Nanobody design review: a DUF4298 domain-containing protein

A helical tryptophan, set among alanines and threonines, is the most distinctive residue of this site on a DUF4298 domain-containing protein from Hyphomicrobiales. The surrounding surface is mostly helical and also presents several glutamates and leucines, a second tryptophan and a loop arginine.

Target sequence, possibly one domain of the protein: MRYTDELDALRAARDELRRRIAERLALEAGAPFDGTSLETWLTAADEAVEAWENEGEEAQDARAFRPIGPLQDLLAEHAALVERIADTLDRRLS

Starting nanobody (VHH): EVQLLESGGGEVQPGGSLRLSCAASGSTSGPNLMSWYRQAPGKQREWVSTISRSGSGSYAESVKGRFTISRDNAKNTLYLQMSSLRAEDTAVYYCARFNLLPRSPTEELDYWGQGTLVTVKP

The predicted pose of the binder on its target:
């Protein structure tokens, strides 16, 4: 079995946050979030995460001035977890 | 701003087919989801289908296997191919676009078309 350590915990939290993003997307669309549609919502969550984290300079400037909603809070939290994972890996590979 | 214009509705016999289109114009760049909804007279609007930008689609159970959602990102157009139509599919069909990352404080989070009527009659 896998270790229960900081990196495993961070990855589990990131995976859970991915599901929460997917659930939020379905909620905002007025759609069910269940096993028959789960793959599509998880795909949409991955696309939102990628876009959030890989925005161009112009989009990042606009993000600083926009209102924060529940979906954006989750995306920001996900980005923070990705950064913590990367930092943890750097410490282990030094 | 984004504007959405549905087309392709009309009258059709049971078992028939129709293809709905939704043309998006304006500031259409950026991450988004596009969806179809429908509203029958006297009923609440119900979700029909959603498609991600990469083309992954999901469907309400009532239309699964009969409807196919697709999009052409180059043309900024969303489609709904409806087949094996039934009387209960009669409704006004609405296109919606959800902006996942608004780029300014004045940019809306969601946009809706005005709808196109589909009537399935024996």
């Amino acid at each position: 079995m896998r270790y229960t350590d900081e990196l495993d915990a961070l990855r589990a939290a990131r995976d859970e946050l991915r599901r929460r993003i997917a659930e939020r997307l379905a909620l905002e669309a007025g759609a069910p979030f269940d096993g028959t549609s789960l793959e599509t919502w998880l795909t949409a969550a991955d696309e939102a995460v990628e876009a959030w984290e890989n925005e161009g300079e112009e989009a990042q400037d606009a993000r600083a001035f926009r209102p924060i909603g529940p979906l954006q809070d989750l995306l920001a939290e996900h980005a923070a977890l990705v950064e913590r994972i990367a930092d943890t890996l750097d410490r282990r590979l030094s | 701003e984004v504007q959405l214009l549905e087309s392709g509705g009309g009258e059709v016999q049971p078992g028939g087919s129709l293809r709905l289109s939704c043309a998006a114009s304006g500031s259409t760049s950026g991450p988004n989801l596009m969806s179809w909804y429908r509203q029958a007279p006297g009923k609440q609007r119900e979700w029909v289908s959603t498609i991600s930008r990469s083309g992954s689609g999901s469907y309400a159970e009532s239309v699964k296997g009969r409807f196919t959602i697709s999009r052409d990102n180059a043309k900024n157009t969303l489609y709904l191919q409806m087949s094996s139509l039934r009387a209960e599919d009669t409704a006004v069909y609405y296109c919606a676009r959800f902006n996942l990352l608004p780029r300014s404080p004045t940019e809306e989070l969601d946009y809706w078309g005005q709808g196109t009527l589909v009537t399935v009659k024996p």

Residues are numbered sequentially along each chain, not by an antibody scheme. All structures and binding effects here are computed, and would need testing in the laboratory.

In the starting model, the binder's CDR2 lies along target T40, W41, T43 and E47. Its CDR3 reaches target W52, R66 and Q72, while its framework residues Y37 and W47 meet target A29, A31 and P32. Each design is made from and compared with the template, the best sequence up to that point.

1. S56N, in CDR2, is predicted to be neutral. The serine hydrogen-bonds to target T40 and rests against T43. Asparagine does both and adds some packing against T40, so one small polar side chain appears to stand in for another. The starting sequence remains the template.

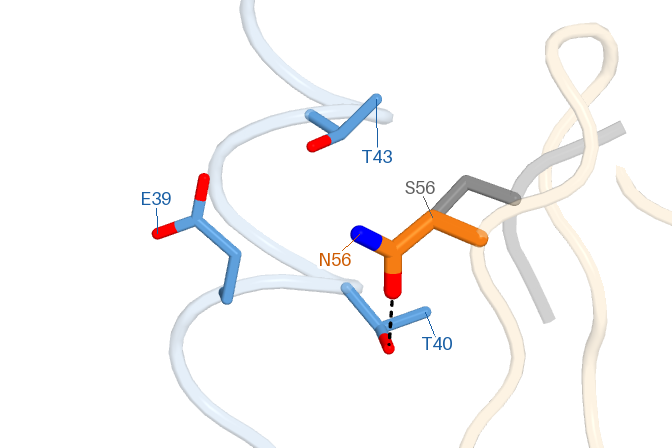
S56N beside target E39, T40 and T43, with the old side chain in gray, the new one in orange and target residues in blue. These views use one predicted model apiece and draw its polar contacts as dashes; the discussion ignores those that don't recur across predictions.

2. The CDR2 replacement S58A is computed to be strongly favorable. The serine sits against target S37 and T40, whereas alanine meets T40 and W41. A methyl group probably suits the tryptophan's surroundings better than a hydroxyl, which is costly to bury without a partner. Elsewhere, binder R53 gains a salt bridge to target E50, binder S56 and R103 settle against target T40 and A59 respectively, and binder F98 loses contact with target A29. S58A enters the template.

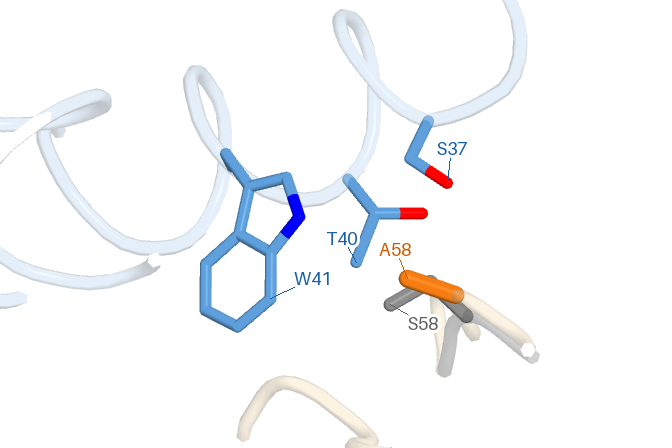
S58A with target S37, T40 and W41.

3. Y59N, at the next CDR2 position, is predicted to be deleterious and is dropped. The tyrosine only grazes target S37, and asparagine has no consistent partner. However, binder A58 shifts from target W41 toward S37, binder Y37 loses its packing against target A29, and the salt bridge to target E50 disappears. The aromatic ring may help position the neighboring binder residues.

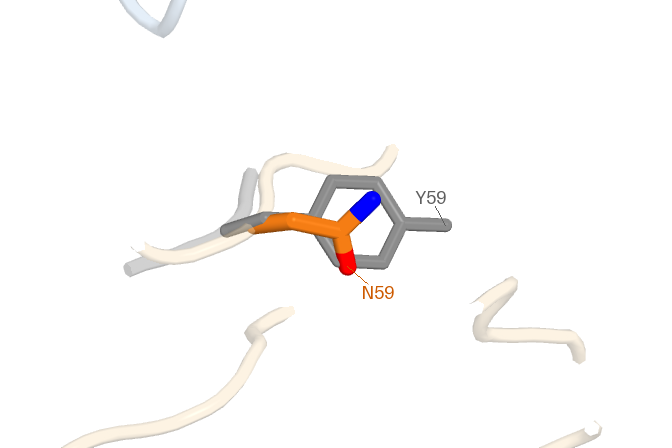
Y59N, with no target residue near enough to be drawn.

4. Together, the CDR2 replacements S54K/S56Y are computed to be strongly unfavorable. Binder S54 hydrogen-bonds to target E47 through both backbone and side chain, while lysine merely leans on target T43. At binder position 56, tyrosine lies against target E39 and T40 without the serine's hydrogen bond to T40. Trading well-placed hydroxyls for bulk is the likely cost, although it cannot be divided between the replacements. Neither is kept.

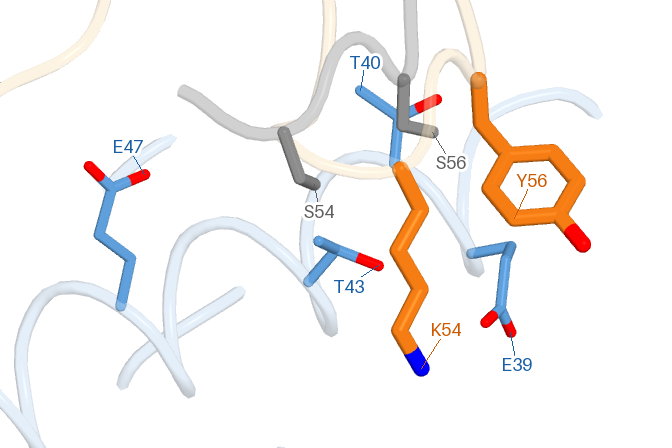
S54K/S56Y with target E39, T40, T43 and E47.

5. For S56R, the predicted effect is neutral. Arginine gives up the hydrogen bond to target T40 but forms one to T43 and lies along E39 and T40, while binder R103 leaves target A59. One threonine partner seems to compensate for the other. The template keeps serine.

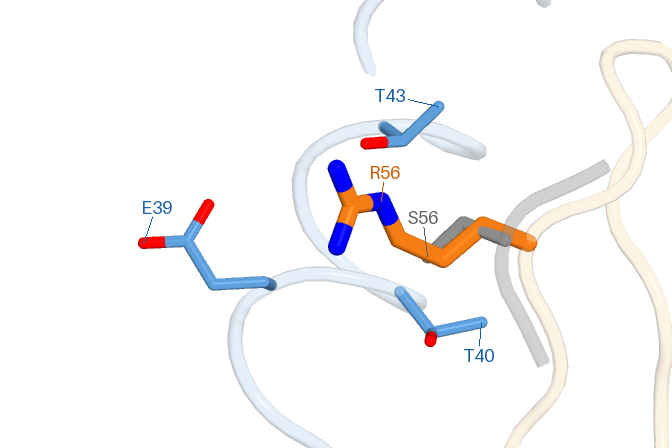
S56R near target E39, T40 and T43.

6. G57T/P102L, spanning CDR2 and CDR3, is computed to make little difference and is not carried forward. Threonine retains the glycine's backbone hydrogen bond to target T40. Leucine touches target R66 as proline does and adds a backbone hydrogen bond to it. Binder S52 gains a hydrogen bond to target E47, but binder S56 loses its bond to target T40, binder A58 leaves target W41, and the salt bridge to target E50 opens. These gains and losses may cancel.

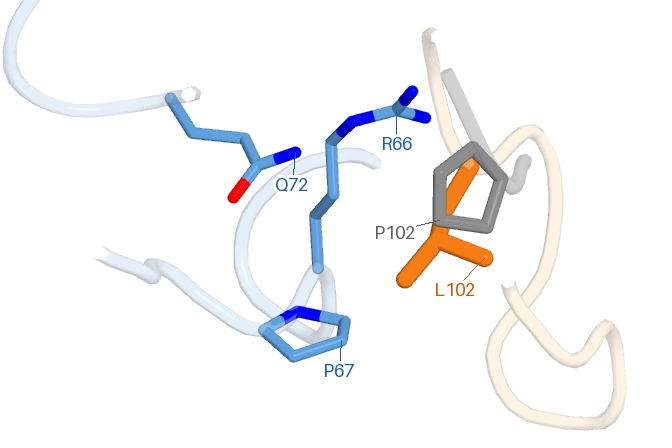
P102L with target R66, P67 and Q72.

7. In CDR3, P105E is predicted to be neutral, leaving the template unchanged. Proline only brushes target R66, and glutamate stays at the fringe of F65 and R66 without forming a salt bridge. An opposite charge nearby is apparently not enough. Binder R53 and R103 also lose their respective contacts with target E50 and A59.

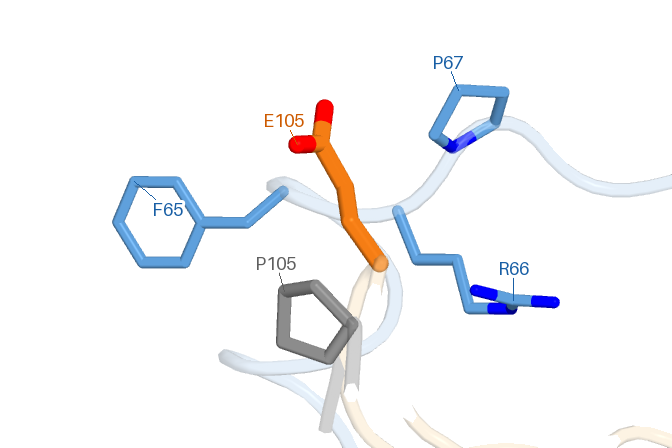
P105E beside target F65, R66 and P67.

8. T50L, in CDR2, is predicted to be strongly deleterious. Both side chains rest against target W41. Farther away, binder L100 gains contact with target L71 and binder R103 leaves target A59. These contacts do not explain so large a penalty, though leucine may be too bulky for the space beside the tryptophan. Threonine stays.

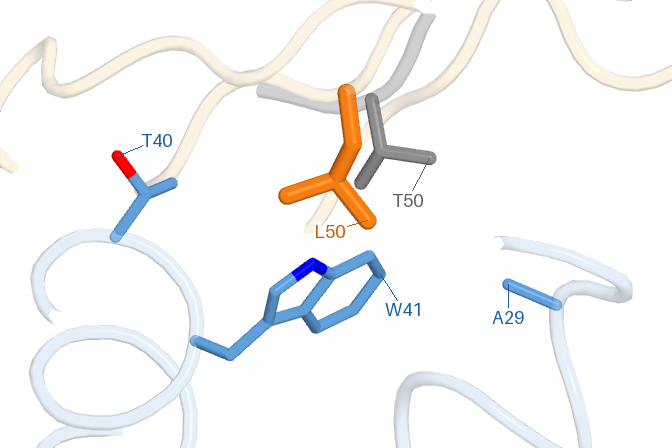
T50L with target A29, T40 and W41.

9. S56Q is computed to be unfavorable and is set aside. Glutamine still touches target T40 and T43 but hydrogen-bonds to neither, and the binder's contacts with target E50 and A59 lapse. Since asparagine and arginine each bond to one of these threonines, the placement of the polar group probably matters more than polarity alone.

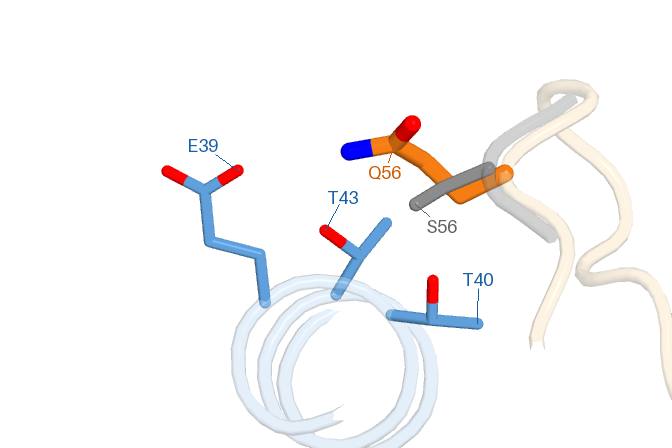
S56Q near target E39, T40 and T43.

10. The CDR3 replacement R103T is predicted to be neutral. Arginine lies against target A59, whereas the shorter threonine only skims target A62, and binder R53 loses its salt bridge to target E50. Neither lost interaction appears to contribute much. The template is unchanged.

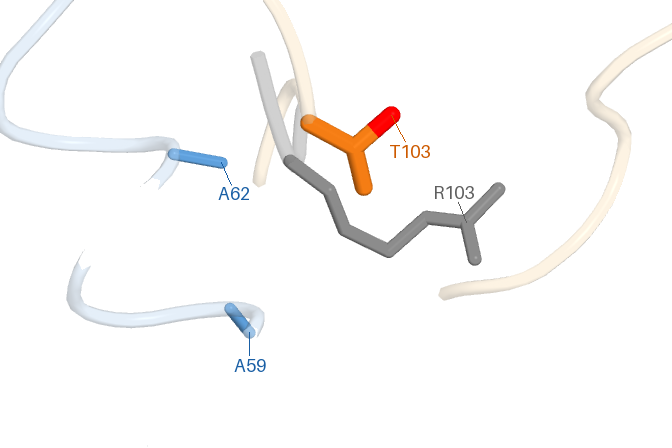
R103T with target A59 and A62.

11. L101F, also in CDR3, is predicted to be beneficial. Leucine contacts target A51 and W52, and phenylalanine keeps both while extending to E55 and L75. The broad ring plausibly covers this largely nonpolar patch more completely. Binder S29 gains a hydrogen bond to target E55, binder P31 meets target A48, and binder L100 moves from target A48 to L71, although the salt bridge to target E50 is lost. L101F joins S58A in the template.

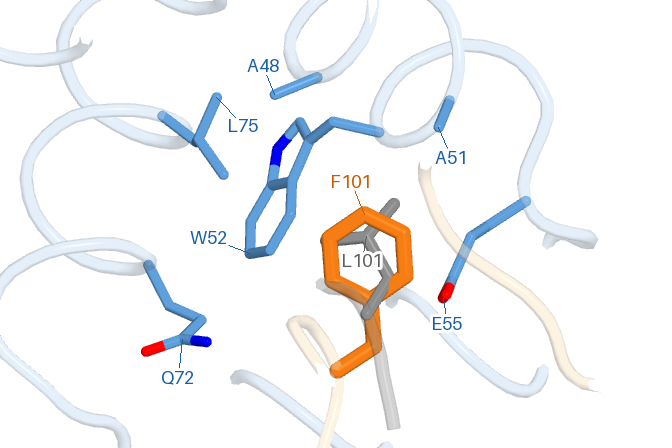
L101F among target A48, A51, W52, E55, Q72 and L75.

12. Back in CDR2, R53N is computed to be unfavorable. The backbone hydrogen bond to target E47 survives, and the losses fall in CDR1, where binder S29, P31 and L33 part from target E55, A48 and A44 respectively. Arginine may help hold that neighboring loop in place, and it is retained.

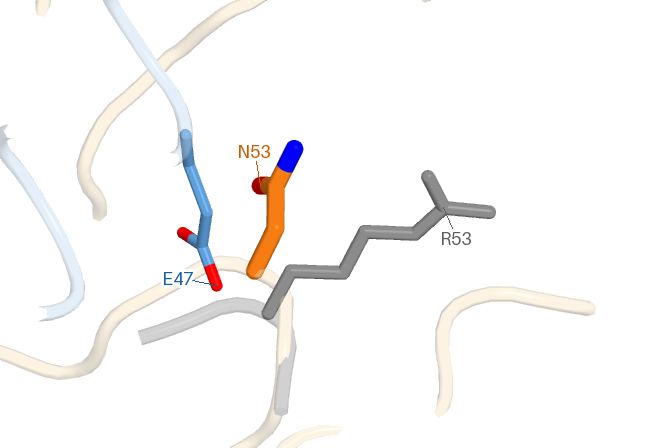
R53N beside target E47.

13. On the template carrying F101, S56R is again predicted to be neutral. Arginine exchanges the serine's hydrogen bond to target T40 for one to T43 and rests along E39 and T40. It forms no salt bridge with that glutamate, which may be why the charge adds nothing. Serine remains.

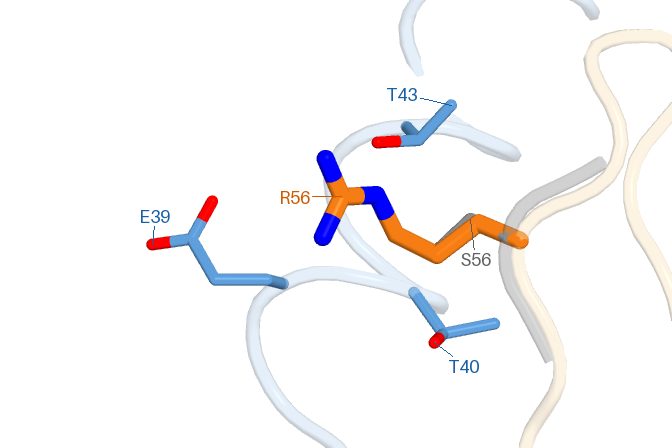
S56R with target E39, T40 and T43.

14. Removing the same side chain with S56G is predicted to be deleterious. Glycine scarcely reaches target T40 and lacks the hydroxyl that bonds to it, and binder S29 loses its bond to target E55. As with glutamine, the missing bond to a threonine is a likely cause, perhaps compounded here by a more flexible loop. The replacement is dropped.

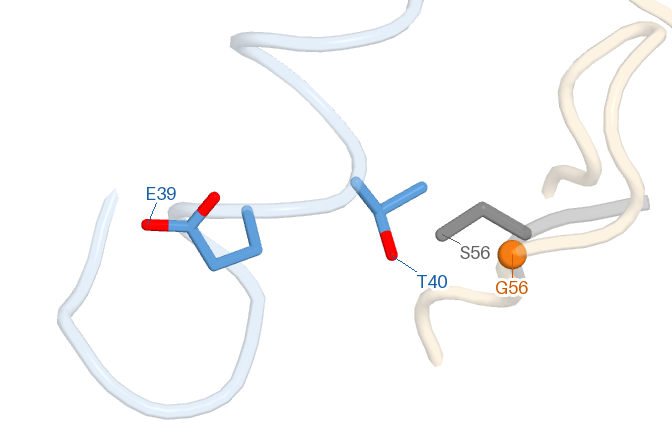
S56G near target E39 and T40.

15. S52R, in CDR2, is computed to be strongly unfavorable and is not kept. Serine makes only glancing contact with target T43 and E47. The arginine design cannot be placed reliably on the target, so its contacts are unknown. One possibility is that a long, charged side chain has no room between CDR2 and the helix.

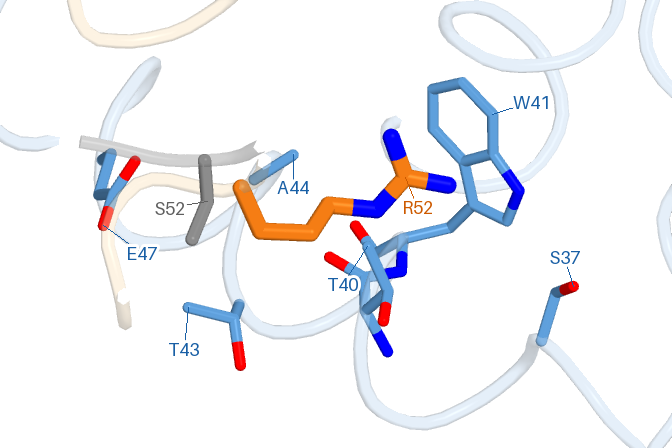
S52R laid onto the template's pose, with target S37, T40, W41, T43, A44 and E47.

16. The prediction for R103S is neutral. In this template, the CDR3 arginine only brushes target A59 and R66, and serine makes no lasting contact. There seems to be little for a shorter side chain to lose, and the template stands.

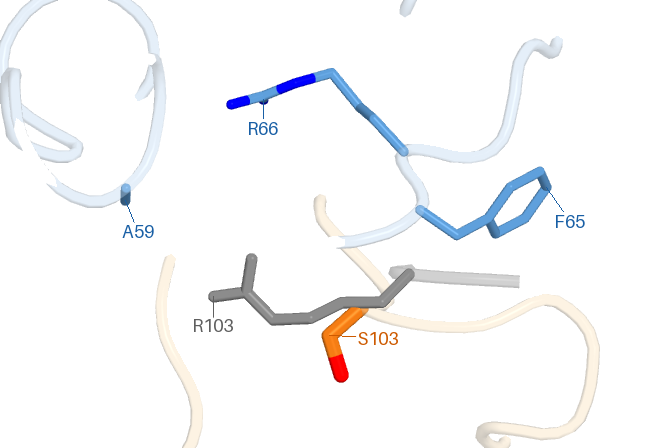
R103S with target A59, F65 and R66.

17. R103T, now alongside binder F101, is likewise predicted to be neutral and is not adopted. Threonine gives up the arginine's faint contacts with target A59 and R66. Binder R53 regains its salt bridge to target E50, the reverse of the change in design 10 but with the same outcome, which suggests that this bridge matters little.

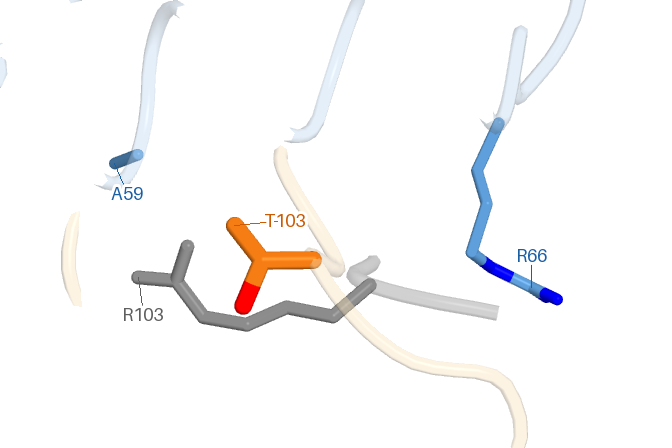
R103T near target A59 and R66.

18. In CDR2, A58L is predicted to be strongly deleterious. Leucine keeps the alanine's contacts with target T40 and W41 and adds S37, while binder W47 reaches target G30. Yet binder R53 and S54 lose their backbone hydrogen bonds to target E47, and binder S56 loses its bond to target T40. The larger side chain probably wedges CDR2 away from the helix, at a cost that extra packing cannot repay. Alanine stays.

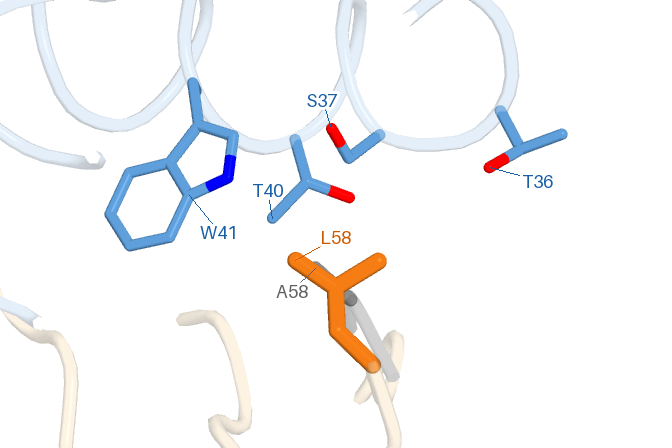
A58L with target T36, S37, T40 and W41.

19. S52T/F98H, pairing CDR2 and CDR3 replacements, is computed to be favorable. Where serine only grazes target T43 and E47, threonine sits against T43 and A44. Histidine contacts target A29 just as phenylalanine does, and binder L33 leaves target A44. The threonine's extra methyl group may fill a small gap, but neither replacement is tested alone, so the gain belongs to the pair. Both enter the template.

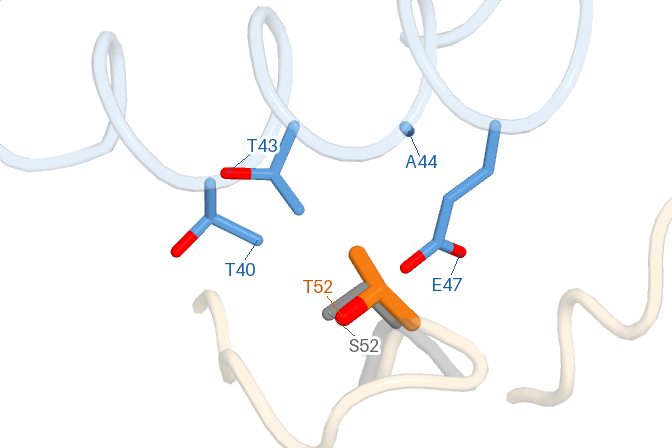
S52T beside target T40, T43, A44 and E47.

The best design overall is design 19, which carries S52T/S58A/F98H/L101F. This combination is computed to be strongly favorable relative to the start, and its interface is modelled with confidence.

Final sequence: EVQLLESGGGEVQPGGSLRLSCAASGSTSGPNLMSWYRQAPGKQREWVSTITRSGSGAYAESVKGRFTISRDNAKNTLYLQMSSLRAEDTAVYYCARHNLFPRSPTEELDYWGQGTLVTVKP

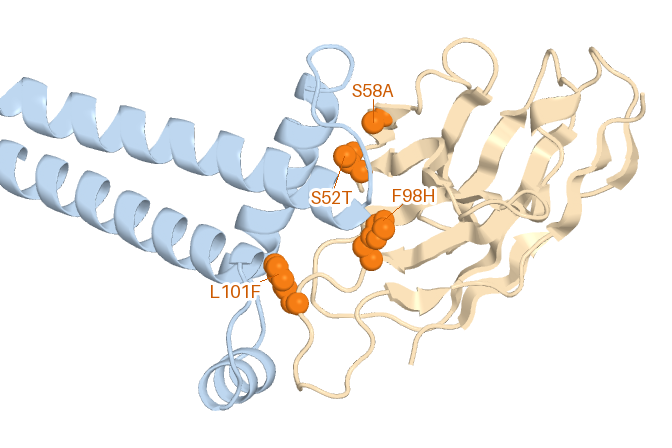
The final complex, with the target in pale blue, the binder in pale orange and the side chains of S52T/S58A/F98H/L101F as orange spheres.

The predictions favor a binder whose CDR2 fits closely against the target helix running from T40 to E47. Beside target W41, they prefer compact side chains, with alanine at binder position 58 and threonine at 50. Leucine is strongly disfavored at both. The loop appears to be anchored by hydrogen bonds from binder R53 and S54 to target E47, and from binder S56 and G57 to target T40. Binder position 56 accepts serine, asparagine or arginine, each able to bond to a target threonine, while glutamine and glycine fare worse.

Extra bulk is favored at binder position 101, where phenylalanine spans target A51, W52, E55 and L75. Binder T52 and H98 are favored as a pair, and binder R53 and Y59 are preferred over asparagine, possibly for supporting their neighbors. The peripheral binder positions 103 and 105 tolerate the replacements tried without gaining from them. Above all, the predictions argue against crowding CDR2 or sacrificing its hydrogen bonds to target E47, with T50L, S52R, A58L and S54K/S56Y the clearest replacements to avoid.